Interviewer: The target is the cleavage/polyadenylation specificity factor A subunit N-terminal domain-containing protein from Dreissena polymorpha.

Its sequence: MLLCFAVDRCVVSPTGDKLYIINRLQHKLLTLARDGTLVATLTFPAVESPQDVHVTPACQVLLICGMQILQIDSEGRSKLATLVTDRDGVYFPLSVCFSSTTSSIIVGMLMNNNIMVFRVK

The starting minibinder: SIYKKIDKLSPKKAKKVAKNSRIYLGRTIKMLKINFSPKNKKAKYYINFFKKQKKLLKENSDDKKIKKILKDIAKFFMENGMDELLLRFLDIIQ

Structure prediction before any mutation:
Amino acid sequence: MLLCFAVDRCVVSPTGDKLYIINRLQHKLLTLARDGTLVATLTFPAVESPQDVHVTPACQVLLICGMQILQIDSEGRSKLATLVTDRDGVYFPLSVCFSSTTSSIIVGMLMNNNIMVFRVK
Amino acid sequence: SIYKKIDKLSPKKAKKVAKNSRIYLGRTIKMLKINFSPKNKKAKYYINFFKKQKKLLKENSDDKKIKKILKDIAKFFMENGMDELLLRFLDIIQ
């Protein structure tokens, strides 16, 4: 089944078996299977609305919500960890990516030319 | 438009949005303080505006006044080219 709705951000897993979709109006992360079947829905408070999603080569789902970067399980069903918060100096993260070379999360922020790097343990 | 979305808020939703907006403005103020010198006049102007709106949202429970304050915030974002802040504010209005 294929869902028709306004897509704010969409990424495909490295294996191609999952599709992760952000719906900002409804404050949701949707996870679809390869055939378009809805596998999971996560809903967030408005102040922690999903902004961006990145999937690492290891199929780790990184999600920007408000001032936080979360790890979501590969099925899109639950939060596994809170990786970065405003306590780490992050305000209005715009983009996130993972560097396998340094095992680090790299965060771009609003109104700041500096990037922040967070080593994943 | 965002003004029409604000006008359509029920009294209950307007109060919830007002609470969330105060949190959002607090985060915006903190971001500006972190990224700009206290001597930066433009940043100081923005911070003072957002502090005033945050206070007004705390002091007013009337949905008509809440809606006016929300519109003033949105207008300020638009007038000052704060596109990403406006986009994220729309999430809160929903």

All structures and all gains or losses in binding here are computed predictions, with no measurement to confirm them.

What happens when the binder gets K to V at position 30 and R to K at position 88?

Designer: The modelled interface deteriorates sharply, so the starting sequence remains the working design. Binder K30 originally rests on target Y91, while R88 lies against target Q51 and F92 and hydrogen-bonds to the P93 backbone. The mutant cannot be placed reliably, so its contacts are unknown.

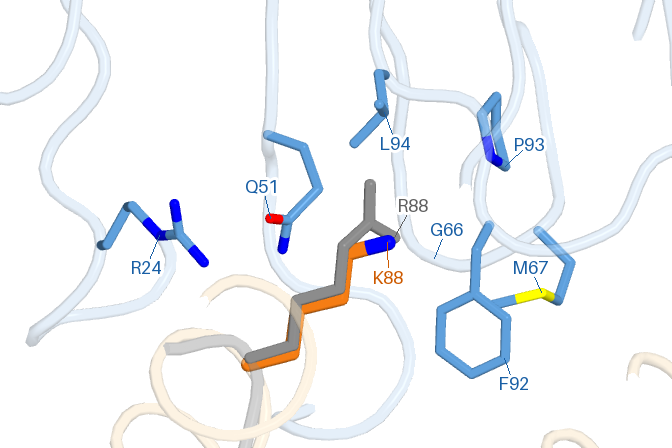
R to K at position 88, overlaid on the earlier pose, with the old side chain gray, the new one orange and target residues including Q51, F92 and P93 blue. In every panel, a dashed line is a polar contact in that particular model; only those that persist from model to model count as bonds in the text.

Interviewer: What about N to K at position 35?

Designer: It is predicted to be neutral and is not kept. This helix 2 residue trades a hydrogen bond with target N112 for packing and a backbone hydrogen bond at target M111, apparently an even exchange.

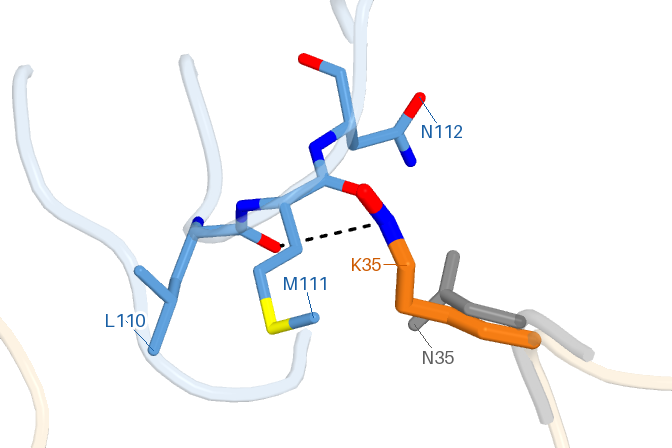
N to K at position 35, beside target M111 and N112.

Interviewer: And D to E at position 91?

Designer: The modelled interface improves, and E91 enters the working design. On helix 5, either acid forms a salt bridge with target R24, touches S49 and hydrogen-bonds to H27 and Q51. Binder E84 also gains a salt bridge to target R24, so the longer side chain may let both acids settle around that arginine.

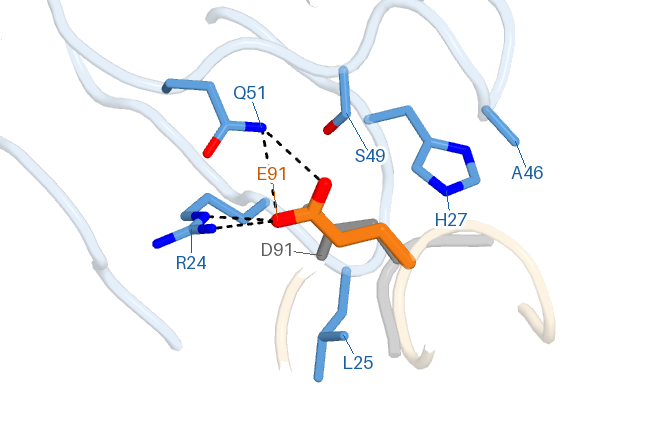
D to E at position 91, with target R24, H27, S49 and Q51.

Interviewer: How does L to F at position 85 fare?

Designer: It is predicted to be deleterious, so leucine stays. Leucine sits against target F92 and L110, whereas phenylalanine meets L110 and M111, and binder M31 loses its contact with target L110. The ring probably fits this hydrophobic patch less well and disturbs its neighbor.

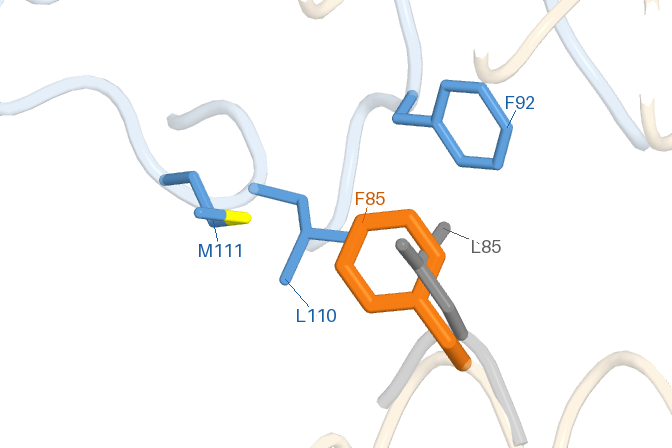
L to F at position 85, among target F92, L110 and M111.

Interviewer: And the same replacement nearby, L to F at position 87?

Designer: That is predicted to be tolerated, without a gain, and is not adopted. Leucine touches target R24, and phenylalanine reaches L25 too, but the added contact brings no evident benefit.

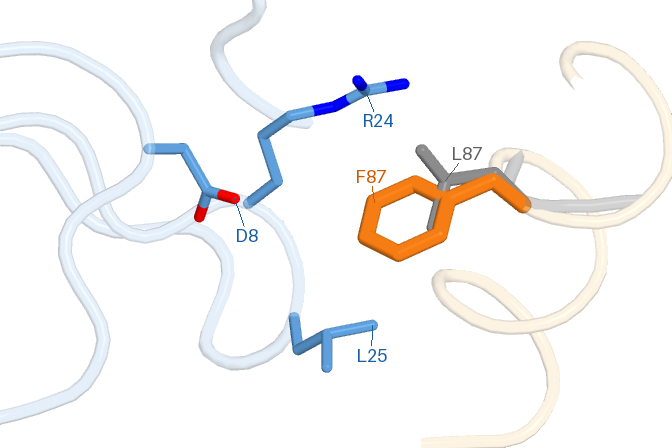
L to F at position 87, near target R24 and L25.

Interviewer: What of R to L at position 27, E to L at position 84 and L to M at position 90 together?

Designer: The combination is predicted to be severely damaging and is discarded. Binder R27 had bonded to target E48 and the V47 backbone, and E84 to target R24, interactions a leucine side chain cannot make. Binder L90 only grazed target L25. With no dependable model of this complex, the cause stays open.

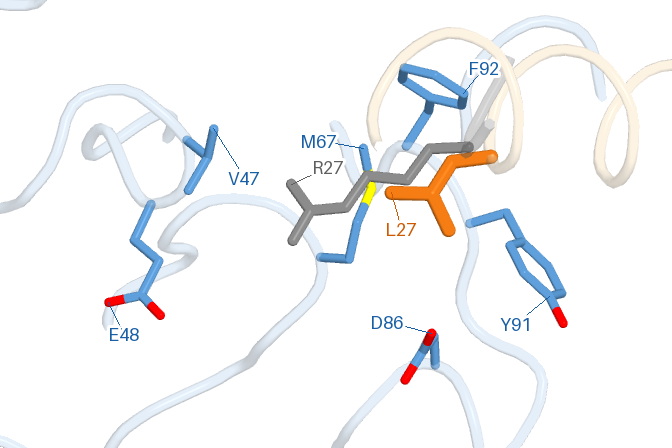
R to L at position 27, with target V47, E48, M67 and F92.

Interviewer: Take Y to I at position 24, N to K at position 35 and L to M at position 87.

Designer: This mutant is predicted to be beneficial, and all three carry forward. Binder I24 gives up most of tyrosine's contact with target F92, K35 hydrogen-bonds to the target M111 backbone, and M87 reaches target L25 as well as R24. Binder I23, M31 and R88 gain interactions with target V47, Y91 and Q51, respectively. No single replacement can take the credit.

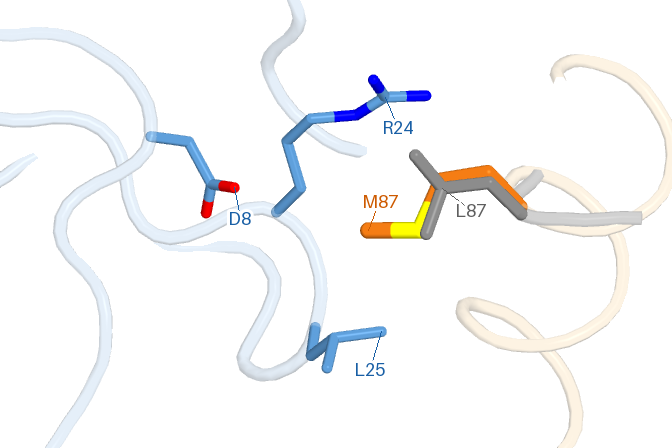
L to M at position 87, beside target R24 and L25.

Interviewer: What follows from L to M at position 90 with E to Q at position 91?

Designer: The modelled interface deteriorates, and neither is kept. Position 90 only brushes target L25 either way. Binder Q91 retains the hydrogen bonds but loses the salt bridge to target R24 and the contact with S49. The missing charge is a plausible cause, though it is not isolated.

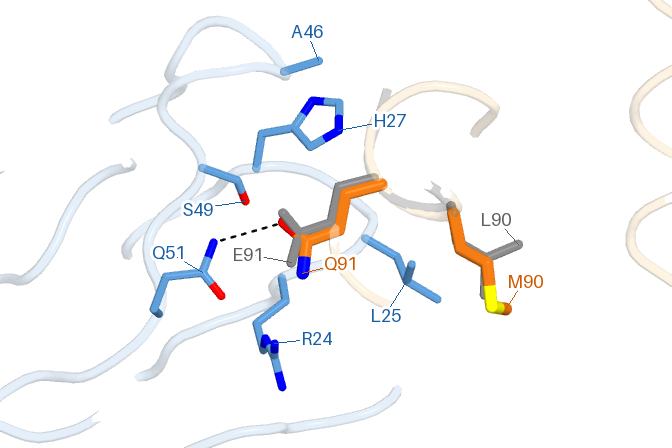
E to Q at position 91 and L to M at position 90, with target R24, L25 and Q51.

Interviewer: How about N to D at position 20, T to Q at position 28 and E to K at position 84?

Designer: They are predicted to be strongly deleterious and are dropped. Binder N20 had rested on target V47, and T28 had skimmed target F92. Lysine at 84 might repel target R24, glutamate's former partner, but no trustworthy bound arrangement emerges to support that idea.

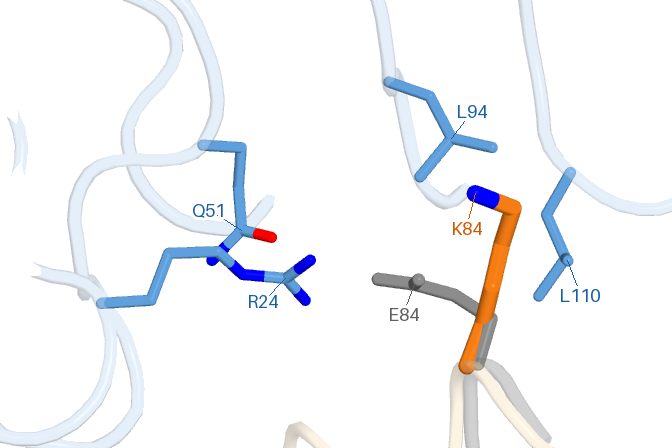
E to K at position 84, overlaid on the earlier pose, with target R24, L94 and L110.

Interviewer: What does R to K at position 88 do alone?

Designer: The modelled interface deteriorates greatly, so arginine stays. Lysine keeps the hydrogen bond to target Q51 and contact with F92, but loses the P93 backbone bond and the packing against Q51. Binder E91 also loses touch with target S49. Since the charge is unchanged, arginine's broad, hydrogen-bonding guanidinium group seems to be what matters.

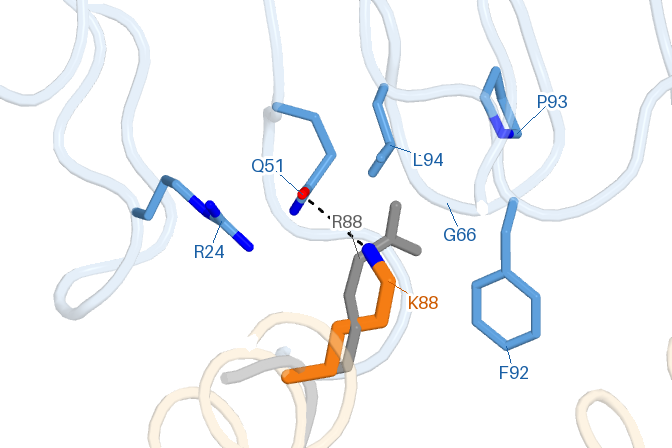
R to K at position 88, among target Q51, F92 and P93.

Interviewer: And I to V at position 23, E to D at position 84 and L to M at position 90?

Designer: This set is predicted to be highly damaging and is rejected. Positions 23 and 90 keep their contacts, but binder D84 loses target R24 and L94, retaining only L110. Shorter reach at 84 may be responsible, although the other replacements could contribute.

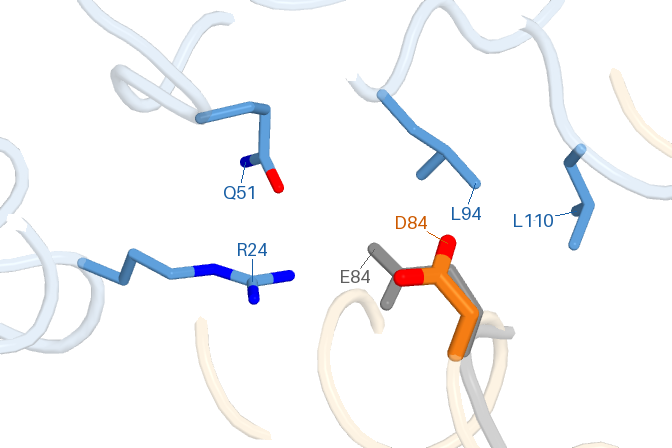
E to D at position 84, near target R24, L94 and L110.

Interviewer: What about R to Q at position 88?

Designer: It is predicted to be severely deleterious, and the working design stands. The mutant has no reliable placement on the target. Like lysine, glutamine probably cannot reproduce arginine's combined hold on target Q51, F92 and P93.

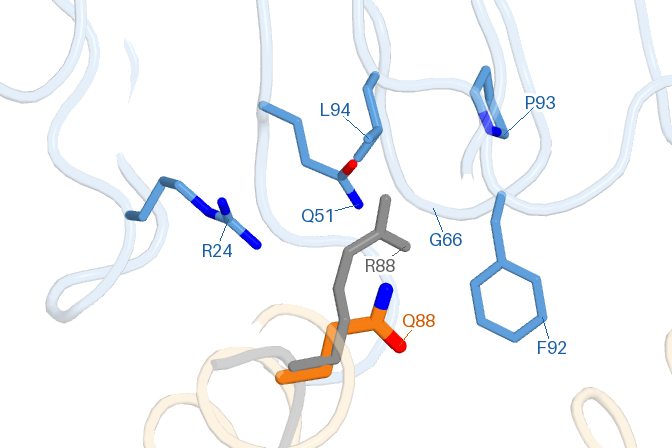
R to Q at position 88, with target Q51, F92 and P93.

Interviewer: And M to T at position 87?

Designer: The modelled interface deteriorates, so methionine remains. It lies across target R24 and L25, while threonine scarcely reaches R24. Leucine and phenylalanine also pack there, suggesting that this position needs a fairly large nonpolar side chain.

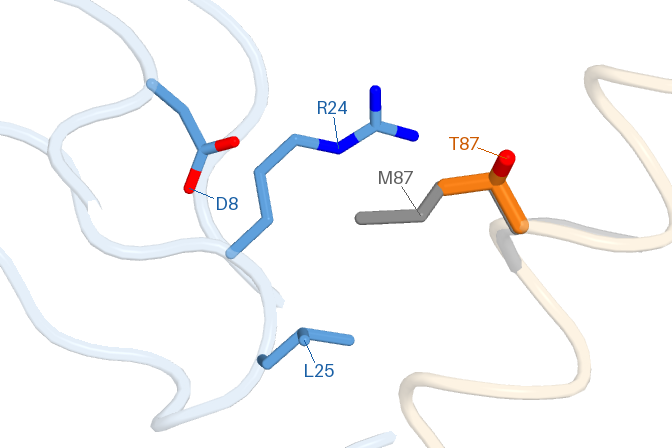
M to T at position 87, beside target R24 and L25.

Interviewer: Consider N to D at position 20, M to K at position 78 and E to D at position 91.

Designer: The trio is predicted to be damaging and is left behind. Position 20 still touches target V47, and position 78, on helix 4, has no lasting target contact. Binder D91 keeps its salt bridge but no longer packs against target R24 and S49, while binder M87 loses target L25 and R88 its bond to target Q51. That fits the earlier preference for glutamate.

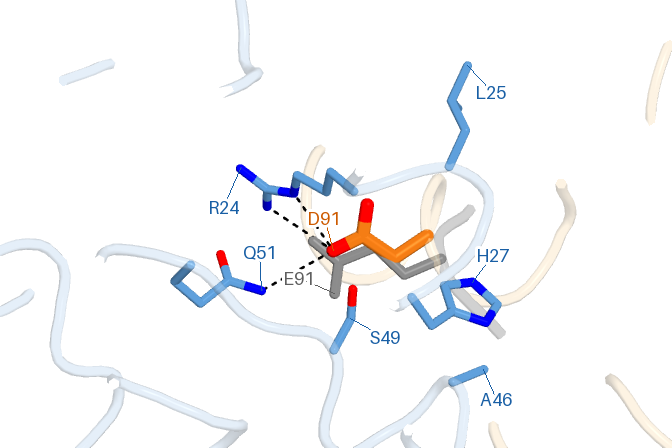
E to D at position 91, with target R24, S49 and Q51.

Interviewer: How does E to Q at position 84 turn out?

Designer: It is predicted to be neutral, and E84 is retained. Glutamine loses the salt bridge to target R24 but still lies against L94 and L110. Length may therefore matter more than negative charge, though new contacts from binder M31 and R88 could be compensating.

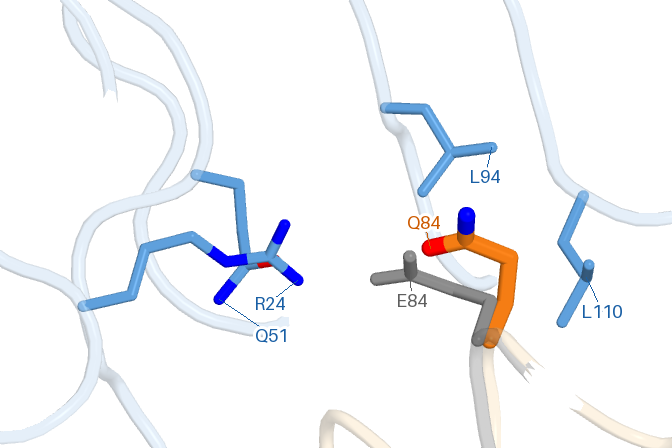
E to Q at position 84, near target R24, L94 and L110.

Interviewer: And I to V at position 24?

Designer: The modelled interface is about as good as before, and isoleucine stays. Binder I24 just skims target V47 and F92, and valine only F92, so there seems little to lose.

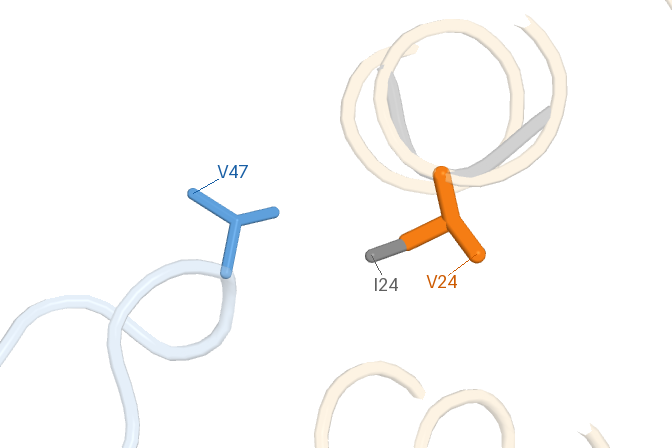
I to V at position 24, beside target V47.

Interviewer: What comes of R to Y at position 27?

Designer: It is predicted to be advantageous and joins the working design. Arginine's salt bridge to target E48 and hydrogen bond to the V47 backbone disappear, but tyrosine keeps target M67 and F92 and adds D86 and Y91. An aromatic ring against this largely nonpolar surface apparently outweighs those polar bonds.

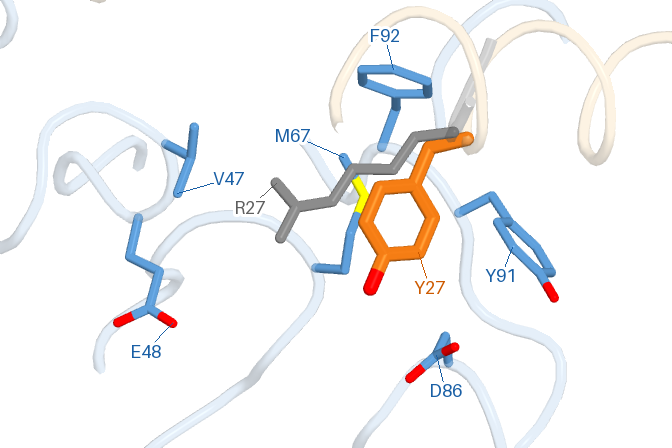
R to Y at position 27, among target M67, D86, Y91 and F92.

Interviewer: And I to Q at position 34 with F to Y at position 36?

Designer: The modelled interface improves, and both are kept. Binder Q34 preserves the contact with target Y91 and adds a hydrogen bond to the G89 backbone. In the adjoining loop, Y36 touches target M111 more lightly than phenylalanine did. The new bond may explain the gain, but neither replacement appears alone.

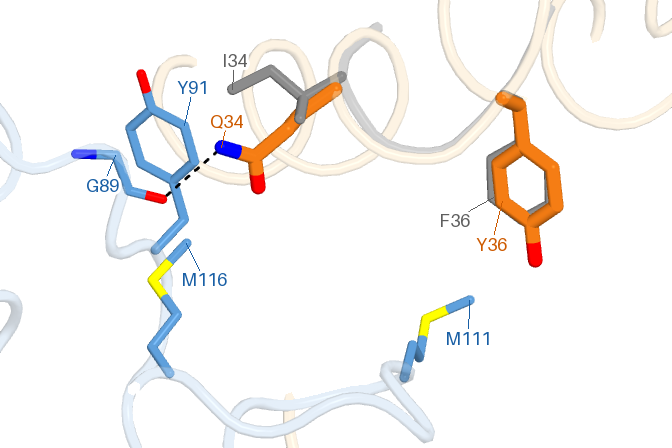
I to Q at position 34 and F to Y at position 36, with target G89, Y91 and M111.

Interviewer: Which design is best overall?

Designer: That mutant, whose modelled interface is greatly improved over the start and confidently predicted. It carries the replacements giving I24, Y27, Q34, K35, Y36, M87 and E91.

Its sequence: SIYKKIDKLSPKKAKKVAKNSRIILGYTIKMLKQKYSPKNKKAKYYINFFKKQKKLLKENSDDKKIKKILKDIAKFFMENGMDELLMRFLEIIQ

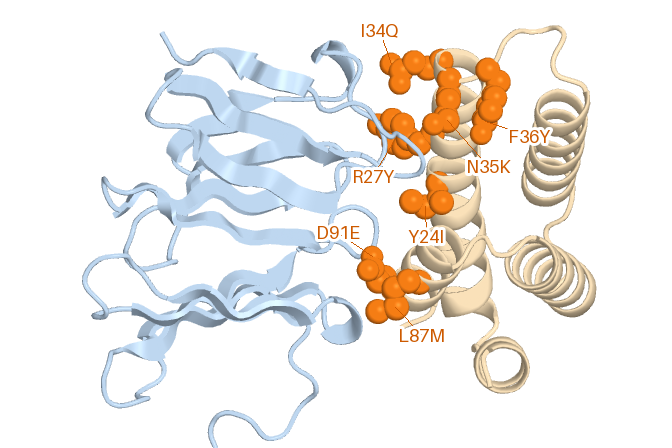
The whole final complex, with the target pale blue, the binder pale orange and side chains that differ from the start as orange spheres.

Interviewer: So what does this target want from a binder?

Designer: On binder helix 5, the predictions most clearly favor arginine at 88, against target Q51, F92 and P93. Around target R24, they favor glutamate at 91, a sizeable nonpolar residue such as methionine at 87, and glutamate or glutamine at 84. Leucine at 85 suits target F92 and L110.

On helix 2, they favor tyrosine at 27 against target M67, Y91 and F92, with binder K30 and M31 packing alongside, and glutamine at 34 when paired with tyrosine at 36. Positions 24 and 35 look more permissive.

The predictions argue against lysine or glutamine at 88, phenylalanine at 85, threonine at 87 and aspartate at 91. Glutamine at 91 and aspartate, leucine or lysine at 84 also look risky, though that evidence comes only from combined replacements.